User: What surface does this 91-residue minibinder cover on its target, a bacterial BrnT family toxin?

Target: MRIRWHEPKRQQVLSQRQIDVAQLDELFELPYIEDQRNDDPEQYRVIGFAGGRLVSFIIEYREDQFGDFVWVVTAWHATLQEQRAYEREVY

Starting binder: MSLEEFKRAVEELAERIRRGEVNRSVSRGSFGMANAILVILAERALASGVSIEEVMRAIDEARRRESDEYTRRMFQNFLAKLIEKDRKARQ

The predicted pose of the binder on its target:
């Protein structure tokens, strides 16, 4: 699965939150939870481990001439409520 | 995208899911990537003049033939959302 992002946004999130959105591919290799945040545009929140920490990403599933890819909108360290939701569904 | 192309693409999506080629979360009510791909396919068909009724029928027929529980649930959930969206559009 290809993962893409807006590079200025990646640098902003990295500097402000110490999260590299490029690490989303690690999340997909481990158990993660997901809910749909928005219909238009269709956005999903995925919560799982990346870089050794529990992280929440906002993503979109998109397509180009090479097939499906994931567009990363932003990321933040999982809130307490998100940590509880993860523990409830995963453990 | 013609109706016949849509039907074939829906069958191909079901095959990708059975082969483990579509990421899936542990969240029971979320079909994330699978749902998003089906949205893309349906939007293409509708933009090409396939009716909403033809799209719904094609997905329902695929659902009825599908033995994999995750894929059946995903199709059923997608149909429920389409039916509700169509109902609201007529109000």
């Amino acid at each position: 699965m290809r993962i893409r992002w807006h590079e200025p946004k990646r640098q902003q999130v990295l500097s402000q939150r110490q999260i590299d959105v490029a690490q989303l591919d690690e999340l997909f290799e481990l158990p993660y939870i997901e809910d749909q945040r928005n219909d238009d545009p269709e956005q999903y929140r995925v919560i799982g481990f990346a870089g050794g920490r529990l992280v929440s990403f906002i993503i979109e599933y998109r397509e180009d001439q090479f097939g499906d890819f994931v567009w990363v909108v932003t990321a933040w360290h999982a809130t307490l409520q998100e940590q509880r939701a993860y523990e409830r569904e995963v453990y | 995208m013609s109706l016949e192309e849509f039907k074939r693409a829906v069958e191909e999506l079901a095959e990708r899911i059975r082969r483990g080629e579509v990421n899936r979360s542990v969240s029971r009510g979320s079909f994330g990537m699978a749902n998003a791909i089906l949205v893309i396919l349906a939007e293409r068909a509708l933009a090409s003049g396939v009716s909403i009724e033809e799209v719904m029928r094609a997905i329902d027929e695929a659902r009825r033939r599908e033995s994999d529980e995750y894929t059946r649930r995903m199709f059923q959930n997608f149909l429920a959302k389409l039916i509700e969206k169509d109902r609201k559009a007529r109000q």

Model: It covers an acidic face built largely from strands. A binder loop runs along target Tyr32 to Glu34, while the binder's second helix lies across target Glu42, Tyr61, Glu63 and Asp68. All structures and outcomes here are computed, and none has been measured experimentally.

User: Binder Phe31, in the second helix, only grazes target Glu34. What does phenylalanine 31 to asparagine do?

Model: Predicted affinity falls sharply, and the model finds no reliable binding arrangement. The ring's minimal contact doesn't explain this; it may support the binder's own shape.

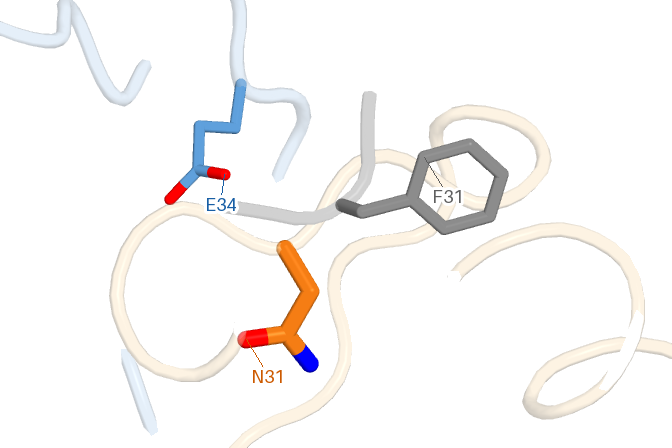
Phenylalanine 31 to asparagine near target Glu34, with the old side chain gray, the new one orange and target residues blue. In every panel, a dashed line is a polar contact in that particular model; the text counts only contacts that most of the models share.

User: On the same helix, Val39 brushes target Glu42. What about valine 39 to arginine?

Model: This design scores far above the start and becomes the current lead. Arginine packs against target Glu42, forms a salt bridge with it and hydrogen-bonds to the target's Tyr61 backbone. Its length and positive charge probably suit this acidic patch.

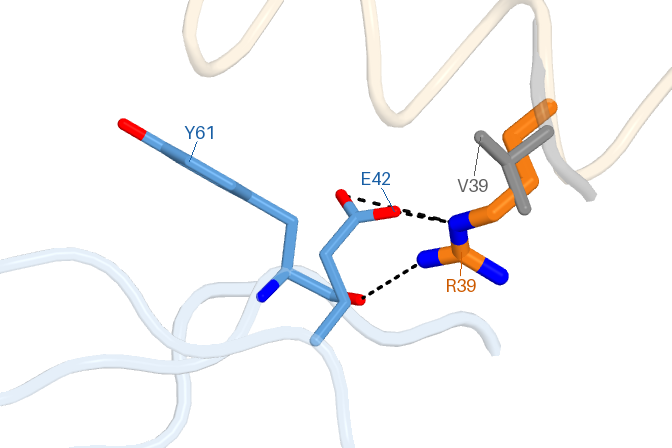
Valine 39 to arginine, with target Glu42 and Tyr61.

User: In the binder's loop, the Arg24 backbone hydrogen-bonds to target Tyr32. And arginine 24 to valine?

Model: The design is much less likely to bind, by the model, which cannot place it confidently. A backbone bond doesn't explain why the side chain matters, though losing positive charge near an acidic target might.

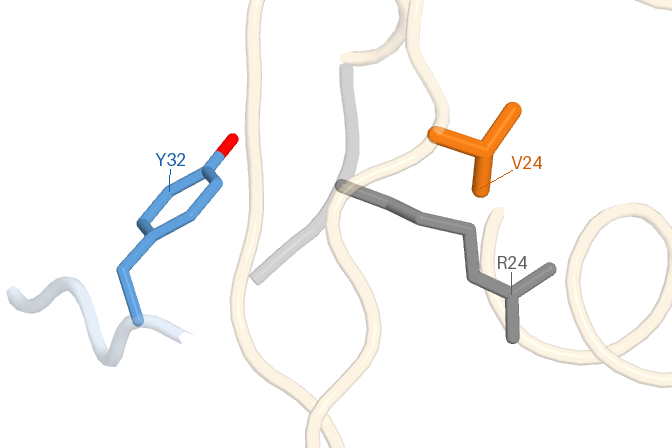
Arginine 24 to valine, with target Tyr32.

User: Loop residue Ser27 hydrogen-bonds to the target's Glu89 and Glu34 backbone. How does serine 27 to arginine fare?

Model: It scores about level with the current lead and isn't kept. Arginine lies against target Ile33 and forms salt bridges with Asp35 and Glu89, but the lost serine bonds and other contacts may offset those gains.

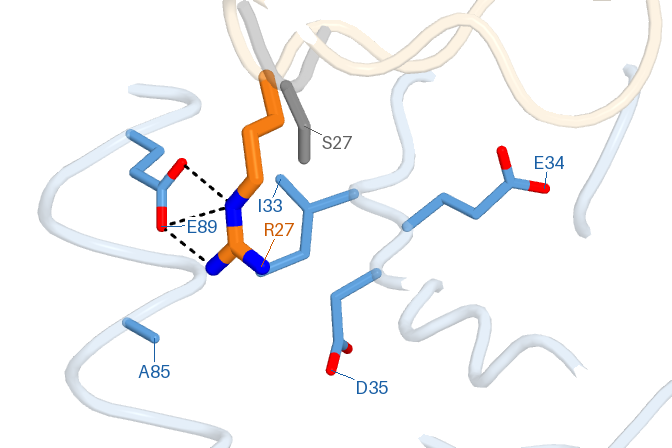
Serine 27 to arginine, with target Ile33, Glu34, Asp35 and Glu89.

User: Nearby, binder Ser25 rests on target Tyr32 and Ile33. What follows from serine 25 to aspartate?

Model: Predicted affinity falls steeply. Those contacts survive, but the new negative charge sits close to target Glu34, which probably repels it. Binder Ser27 also loses its bond to target Glu89.

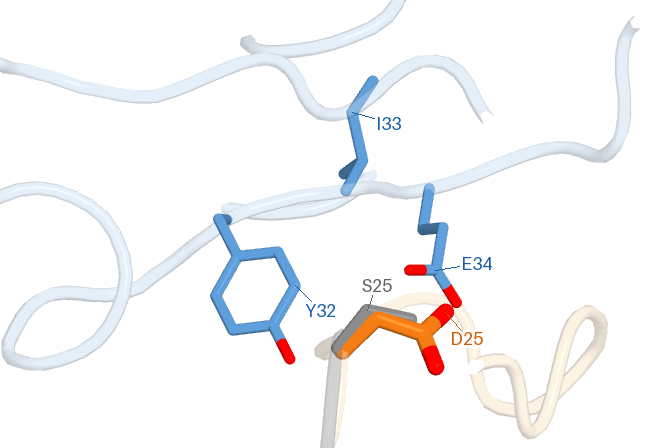
Serine 25 to aspartate, with target Tyr32, Ile33 and Glu34.

User: Ser30, ending the binder's loop, hydrogen-bonds to target Glu34. What about serine 30 to leucine?

Model: It is predicted to destabilize the complex. Leucine still touches target Glu34, but its side chain cannot hydrogen-bond, a likely cost beside a charged group. Bonds to target Tyr44 and Glu89 also disappear.

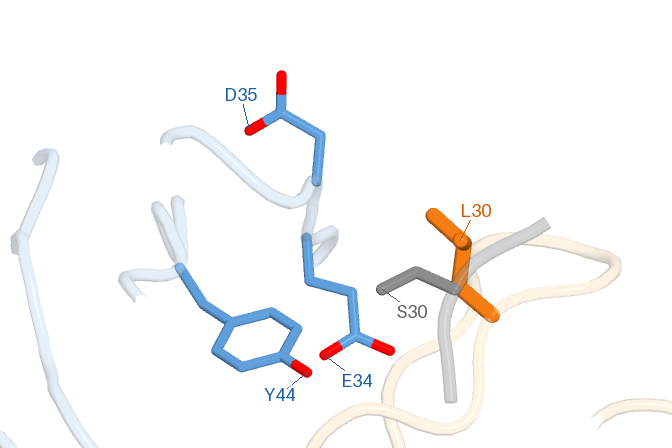
Serine 30 to leucine, with target Glu34, Asp35 and Tyr44.

User: And serine 30 to tyrosine, at that same contact?

Model: This design scores below the current lead. The ring meets target Glu34 and Asp35 without reproducing serine's hydrogen bond. Both substitutions suggest that a small, well-placed hydroxyl is worth more here than bulk.

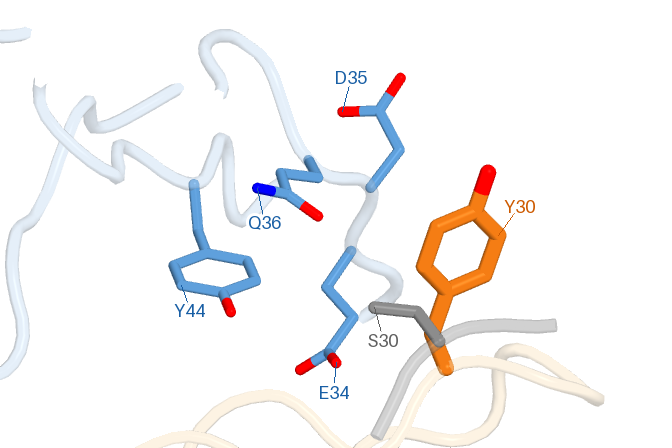
Serine 30 to tyrosine, with target Glu34, Asp35, Gln36 and Tyr44.

User: Back at the backbone contact with target Tyr32, what does arginine 24 to leucine do?

Model: Predicted affinity falls a long way, and no dependable binding geometry emerges. Since leucine and valine fare alike, the cause may be arginine's absence rather than either replacement's shape.

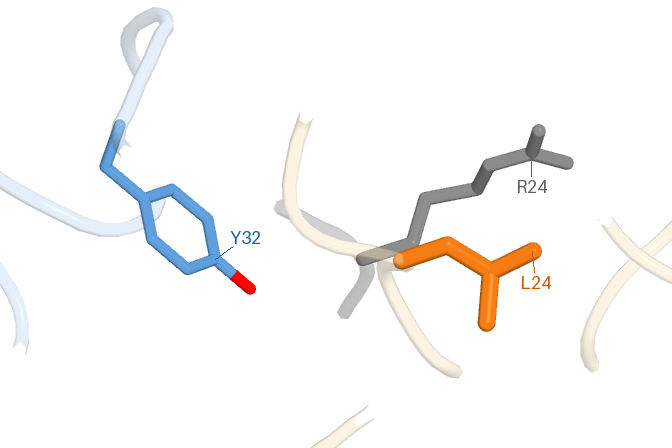
Arginine 24 to leucine, with target Tyr32.

User: What about phenylalanine 31 to isoleucine, where the ring skims target Glu34?

Model: It scores far below the current lead. Isoleucine makes equally little contact, and binder Ser30 stops packing against target Glu34. Hydrophobicity alone seems insufficient; the ring may help position the adjoining loop.

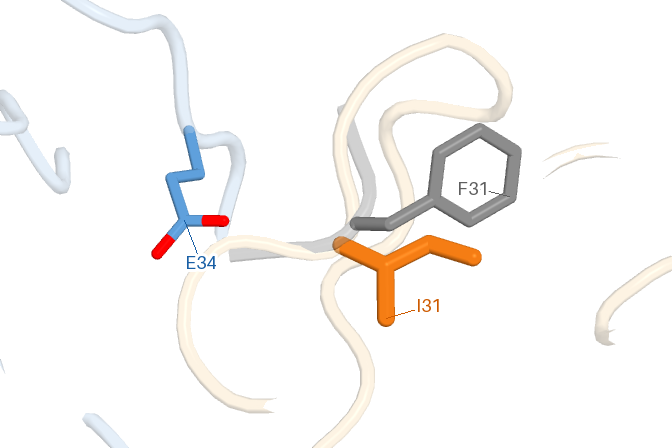
Phenylalanine 31 to isoleucine, with target Glu34.

User: Met33, in the binder's second helix, touches target Met1 and Tyr61. How does methionine 33 to glutamine do?

Model: Predicted affinity rises, making this the current lead. Glutamine keeps only the contact with target Tyr61, so the contacts don't explain the gain.

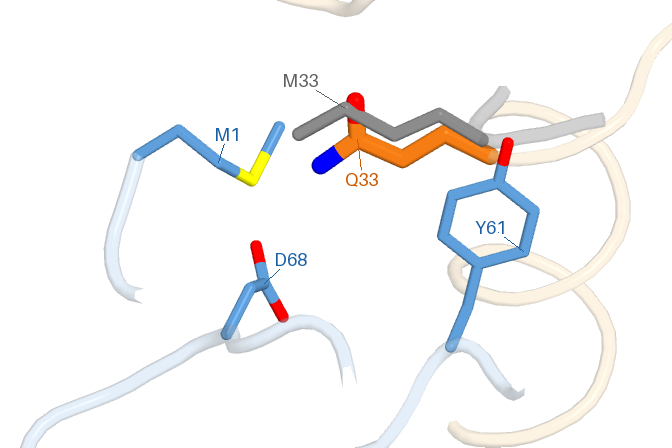
Methionine 33 to glutamine, with target Met1, Tyr61 and Asp68.

User: Binder Arg39 pairs with target Glu42. What happens with arginine 39 to methionine?

Model: The substitution is predicted to destabilize the complex severely. Methionine makes no lasting target contact, and binder Asn35 loses its bond to target Tyr44. Length without charge appears inadequate.

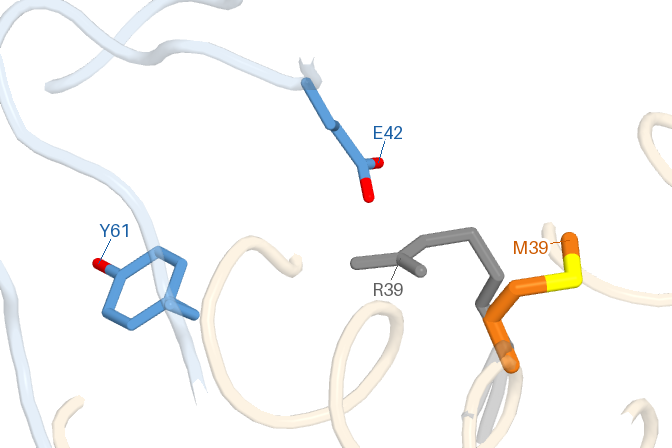
Arginine 39 to methionine, with target Glu42 and Tyr61.

User: Next along the helix, Ile40 leans on target Glu63. And isoleucine 40 to arginine?

Model: The design is more likely to bind, by the model, and becomes the current lead. On the target, arginine forms salt bridges with Glu63 and Asp68, touches Arg62 and hydrogen-bonds to the Tyr61 backbone. Binder Arg39 also gains a salt bridge to target Asp39. Better charge matching is the likely reason.

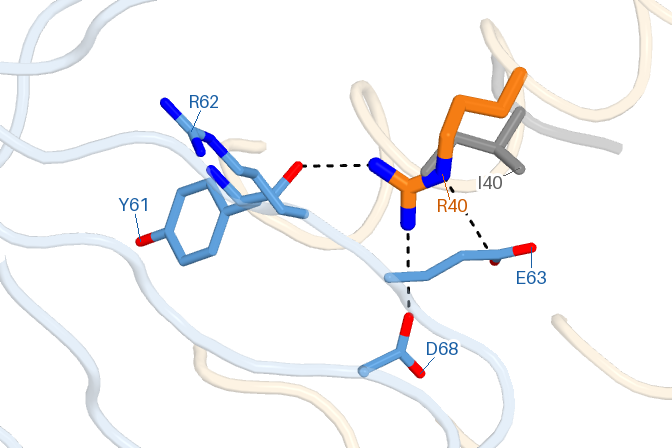
Isoleucine 40 to arginine, with target Tyr61, Arg62, Glu63 and Asp68.

User: Binder loop residue Asn23 touches target Met1 and Phe28, and binder Gln33 touches target Tyr61. What about asparagine 23 to leucine together with glutamine 33 to methionine?

Model: The pair scores above the current lead, and both are carried forward. Leucine keeps asparagine's nonpolar partners, while the restored methionine reaches target Met1, Tyr61 and Asp68. Hydrophobic packing may improve, but neither substitution can be credited alone.

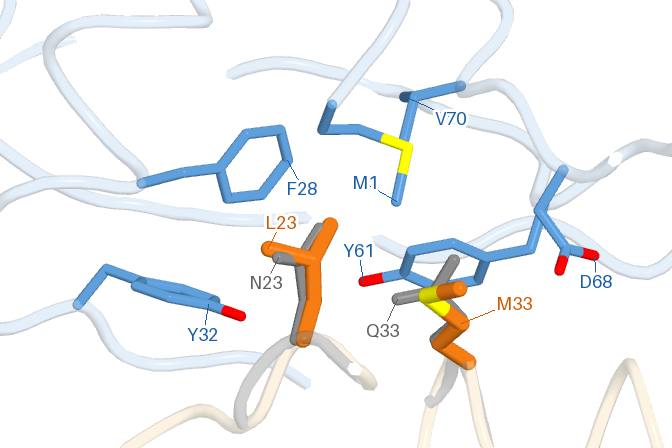
Asparagine 23 to leucine and glutamine 33 to methionine, with target Met1, Phe28, Tyr61 and Asp68.

User: In the loop, Val26 sits against target Pro31 and Glu89 and pairs backbones with Tyr32. What does valine 26 to leucine do?

Model: Predicted affinity is essentially unchanged, so valine stays. Leucine trades packing against target Glu89 for Tyr32 and keeps the backbone bond, which may matter more than side-chain size.

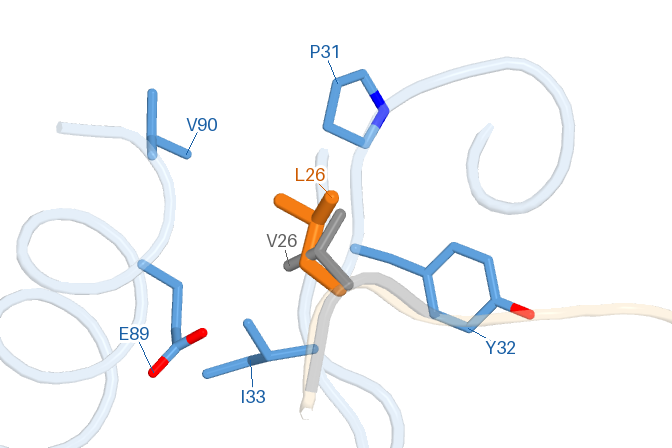
Valine 26 to leucine, with target Pro31, Tyr32 and Glu89.

User: Asn35, on the binder's second helix, hydrogen-bonds to target Glu42 and Tyr44. And asparagine 35 to arginine?

Model: It roughly ties with the current lead, which stands. Salt bridges to target Asp39 and Glu42 replace the hydrogen bonds. Binder Arg39 already engages both acids, perhaps leaving little to gain.

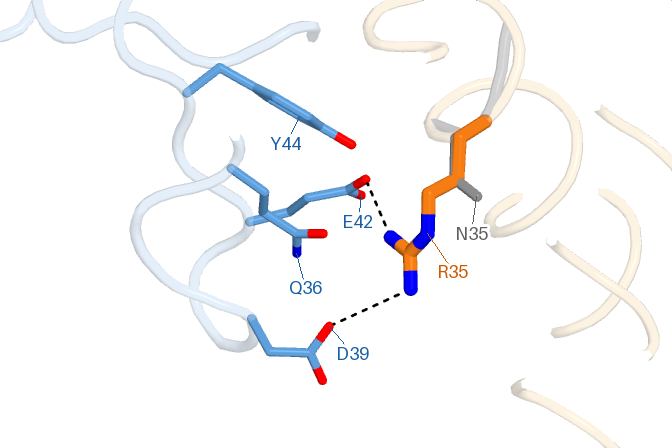
Asparagine 35 to arginine, with target Asp39, Glu42 and Tyr44.

User: Binder Ser27 bonds to target Glu34 and Glu89, while binder Phe31 hardly reaches the target. What about serine 27 to leucine with phenylalanine 31 to lysine?

Model: Together they are predicted to destabilize the complex. Leucine meets target Ile33 and Glu89, and lysine hydrogen-bonds to target Gln36, but binder positions 27, 30 and 32 all lose their bonds to target Glu34. That loss plausibly explains the result, though the two effects can't be separated.

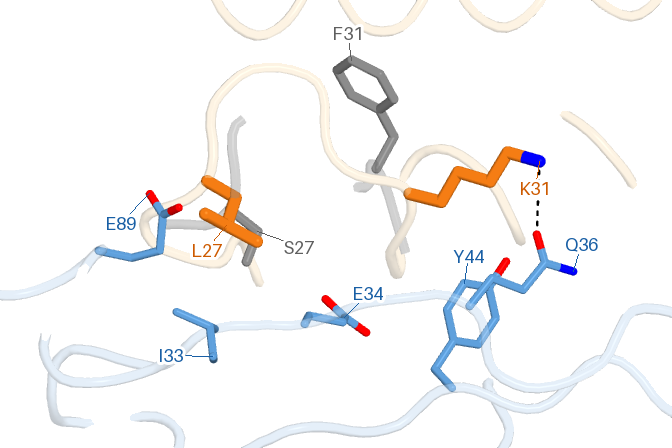
Serine 27 to leucine and phenylalanine 31 to lysine, with target Ile33, Glu34, Gln36 and Glu89.

User: Binder Leu23 contacts target Met1 and Phe28, and binder Arg39 bridges target Asp39 and Glu42. How does leucine 23 to tyrosine fare with arginine 39 to phenylalanine?

Model: Predicted affinity falls sharply. Tyrosine adds contact with target Val70, but phenylalanine finds no stable partner. The missing salt bridges are a likely cause, given the result with methionine there, although tyrosine may contribute.

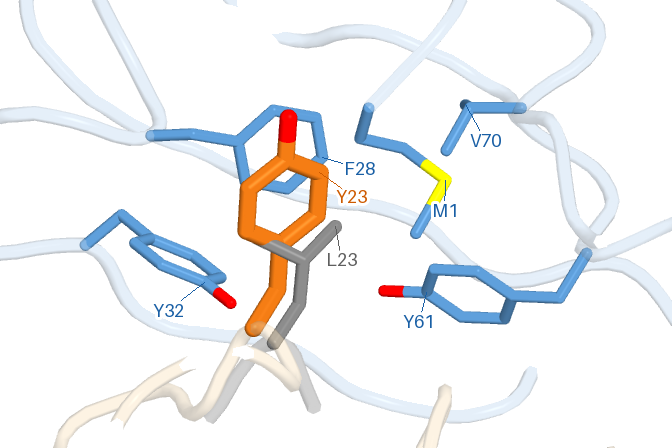
Leucine 23 to tyrosine, with target Met1, Phe28 and Val70.

User: And leucine 23 to tryptophan alone, against target Met1 and Phe28?

Model: It scores below the current lead. Tryptophan touches the same two residues, so its bulk brings no new partner and may fit less comfortably.

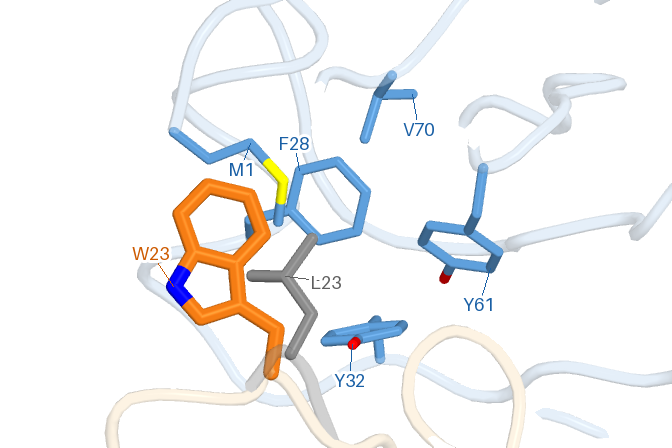
Leucine 23 to tryptophan, with target Met1 and Phe28.

User: Which design comes out best, and what does this target want?

Model: The best combines asparagine 23 to leucine, valine 39 to arginine and isoleucine 40 to arginine, with position 33 back at methionine. It scores far above the start and has a confidently predicted interface.

Its sequence: MSLEEFKRAVEELAERIRRGEVLRSVSRGSFGMANAILRRLAERALASGVSIEEVMRAIDEARRRESDEYTRRMFQNFLAKLIEKDRKARQ

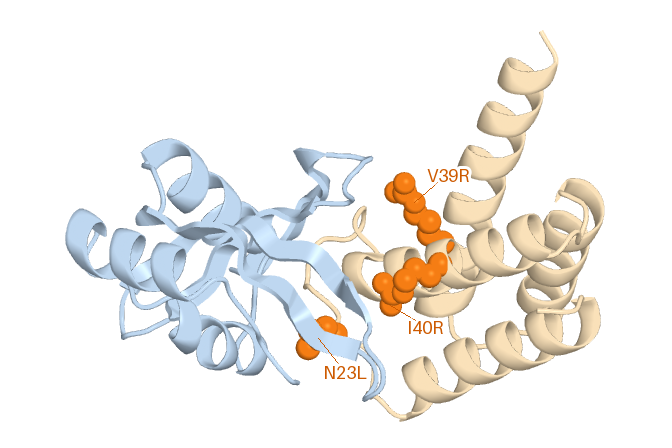
The whole final complex, with the target pale blue, the binder pale orange and side chains that differ from the start as orange spheres.

The predictions favor long, positive side chains at binder positions 39 and 40, facing target Asp39, Glu42, Glu63 and Asp68. They also favor moderate hydrophobic packing near target Met1 and Phe28, supplied by binder Leu23 alongside Met33, although glutamine also suits position 33. Along target Tyr32 to Glu34, they favor preserving the loop's backbone bonds and a small hydrogen-bonding serine at binder position 30. Binder Arg24 and Phe31 appear worth keeping despite little side-chain contact with the target.

By the model, the binder should avoid negative charge at 25, bulk at 30, tryptophan at 23 and uncharged side chains at 39. Positive charge appears to help only where it is well placed: arginine at 27 or 35 trades hydrogen bonds for salt bridges with no predicted gain.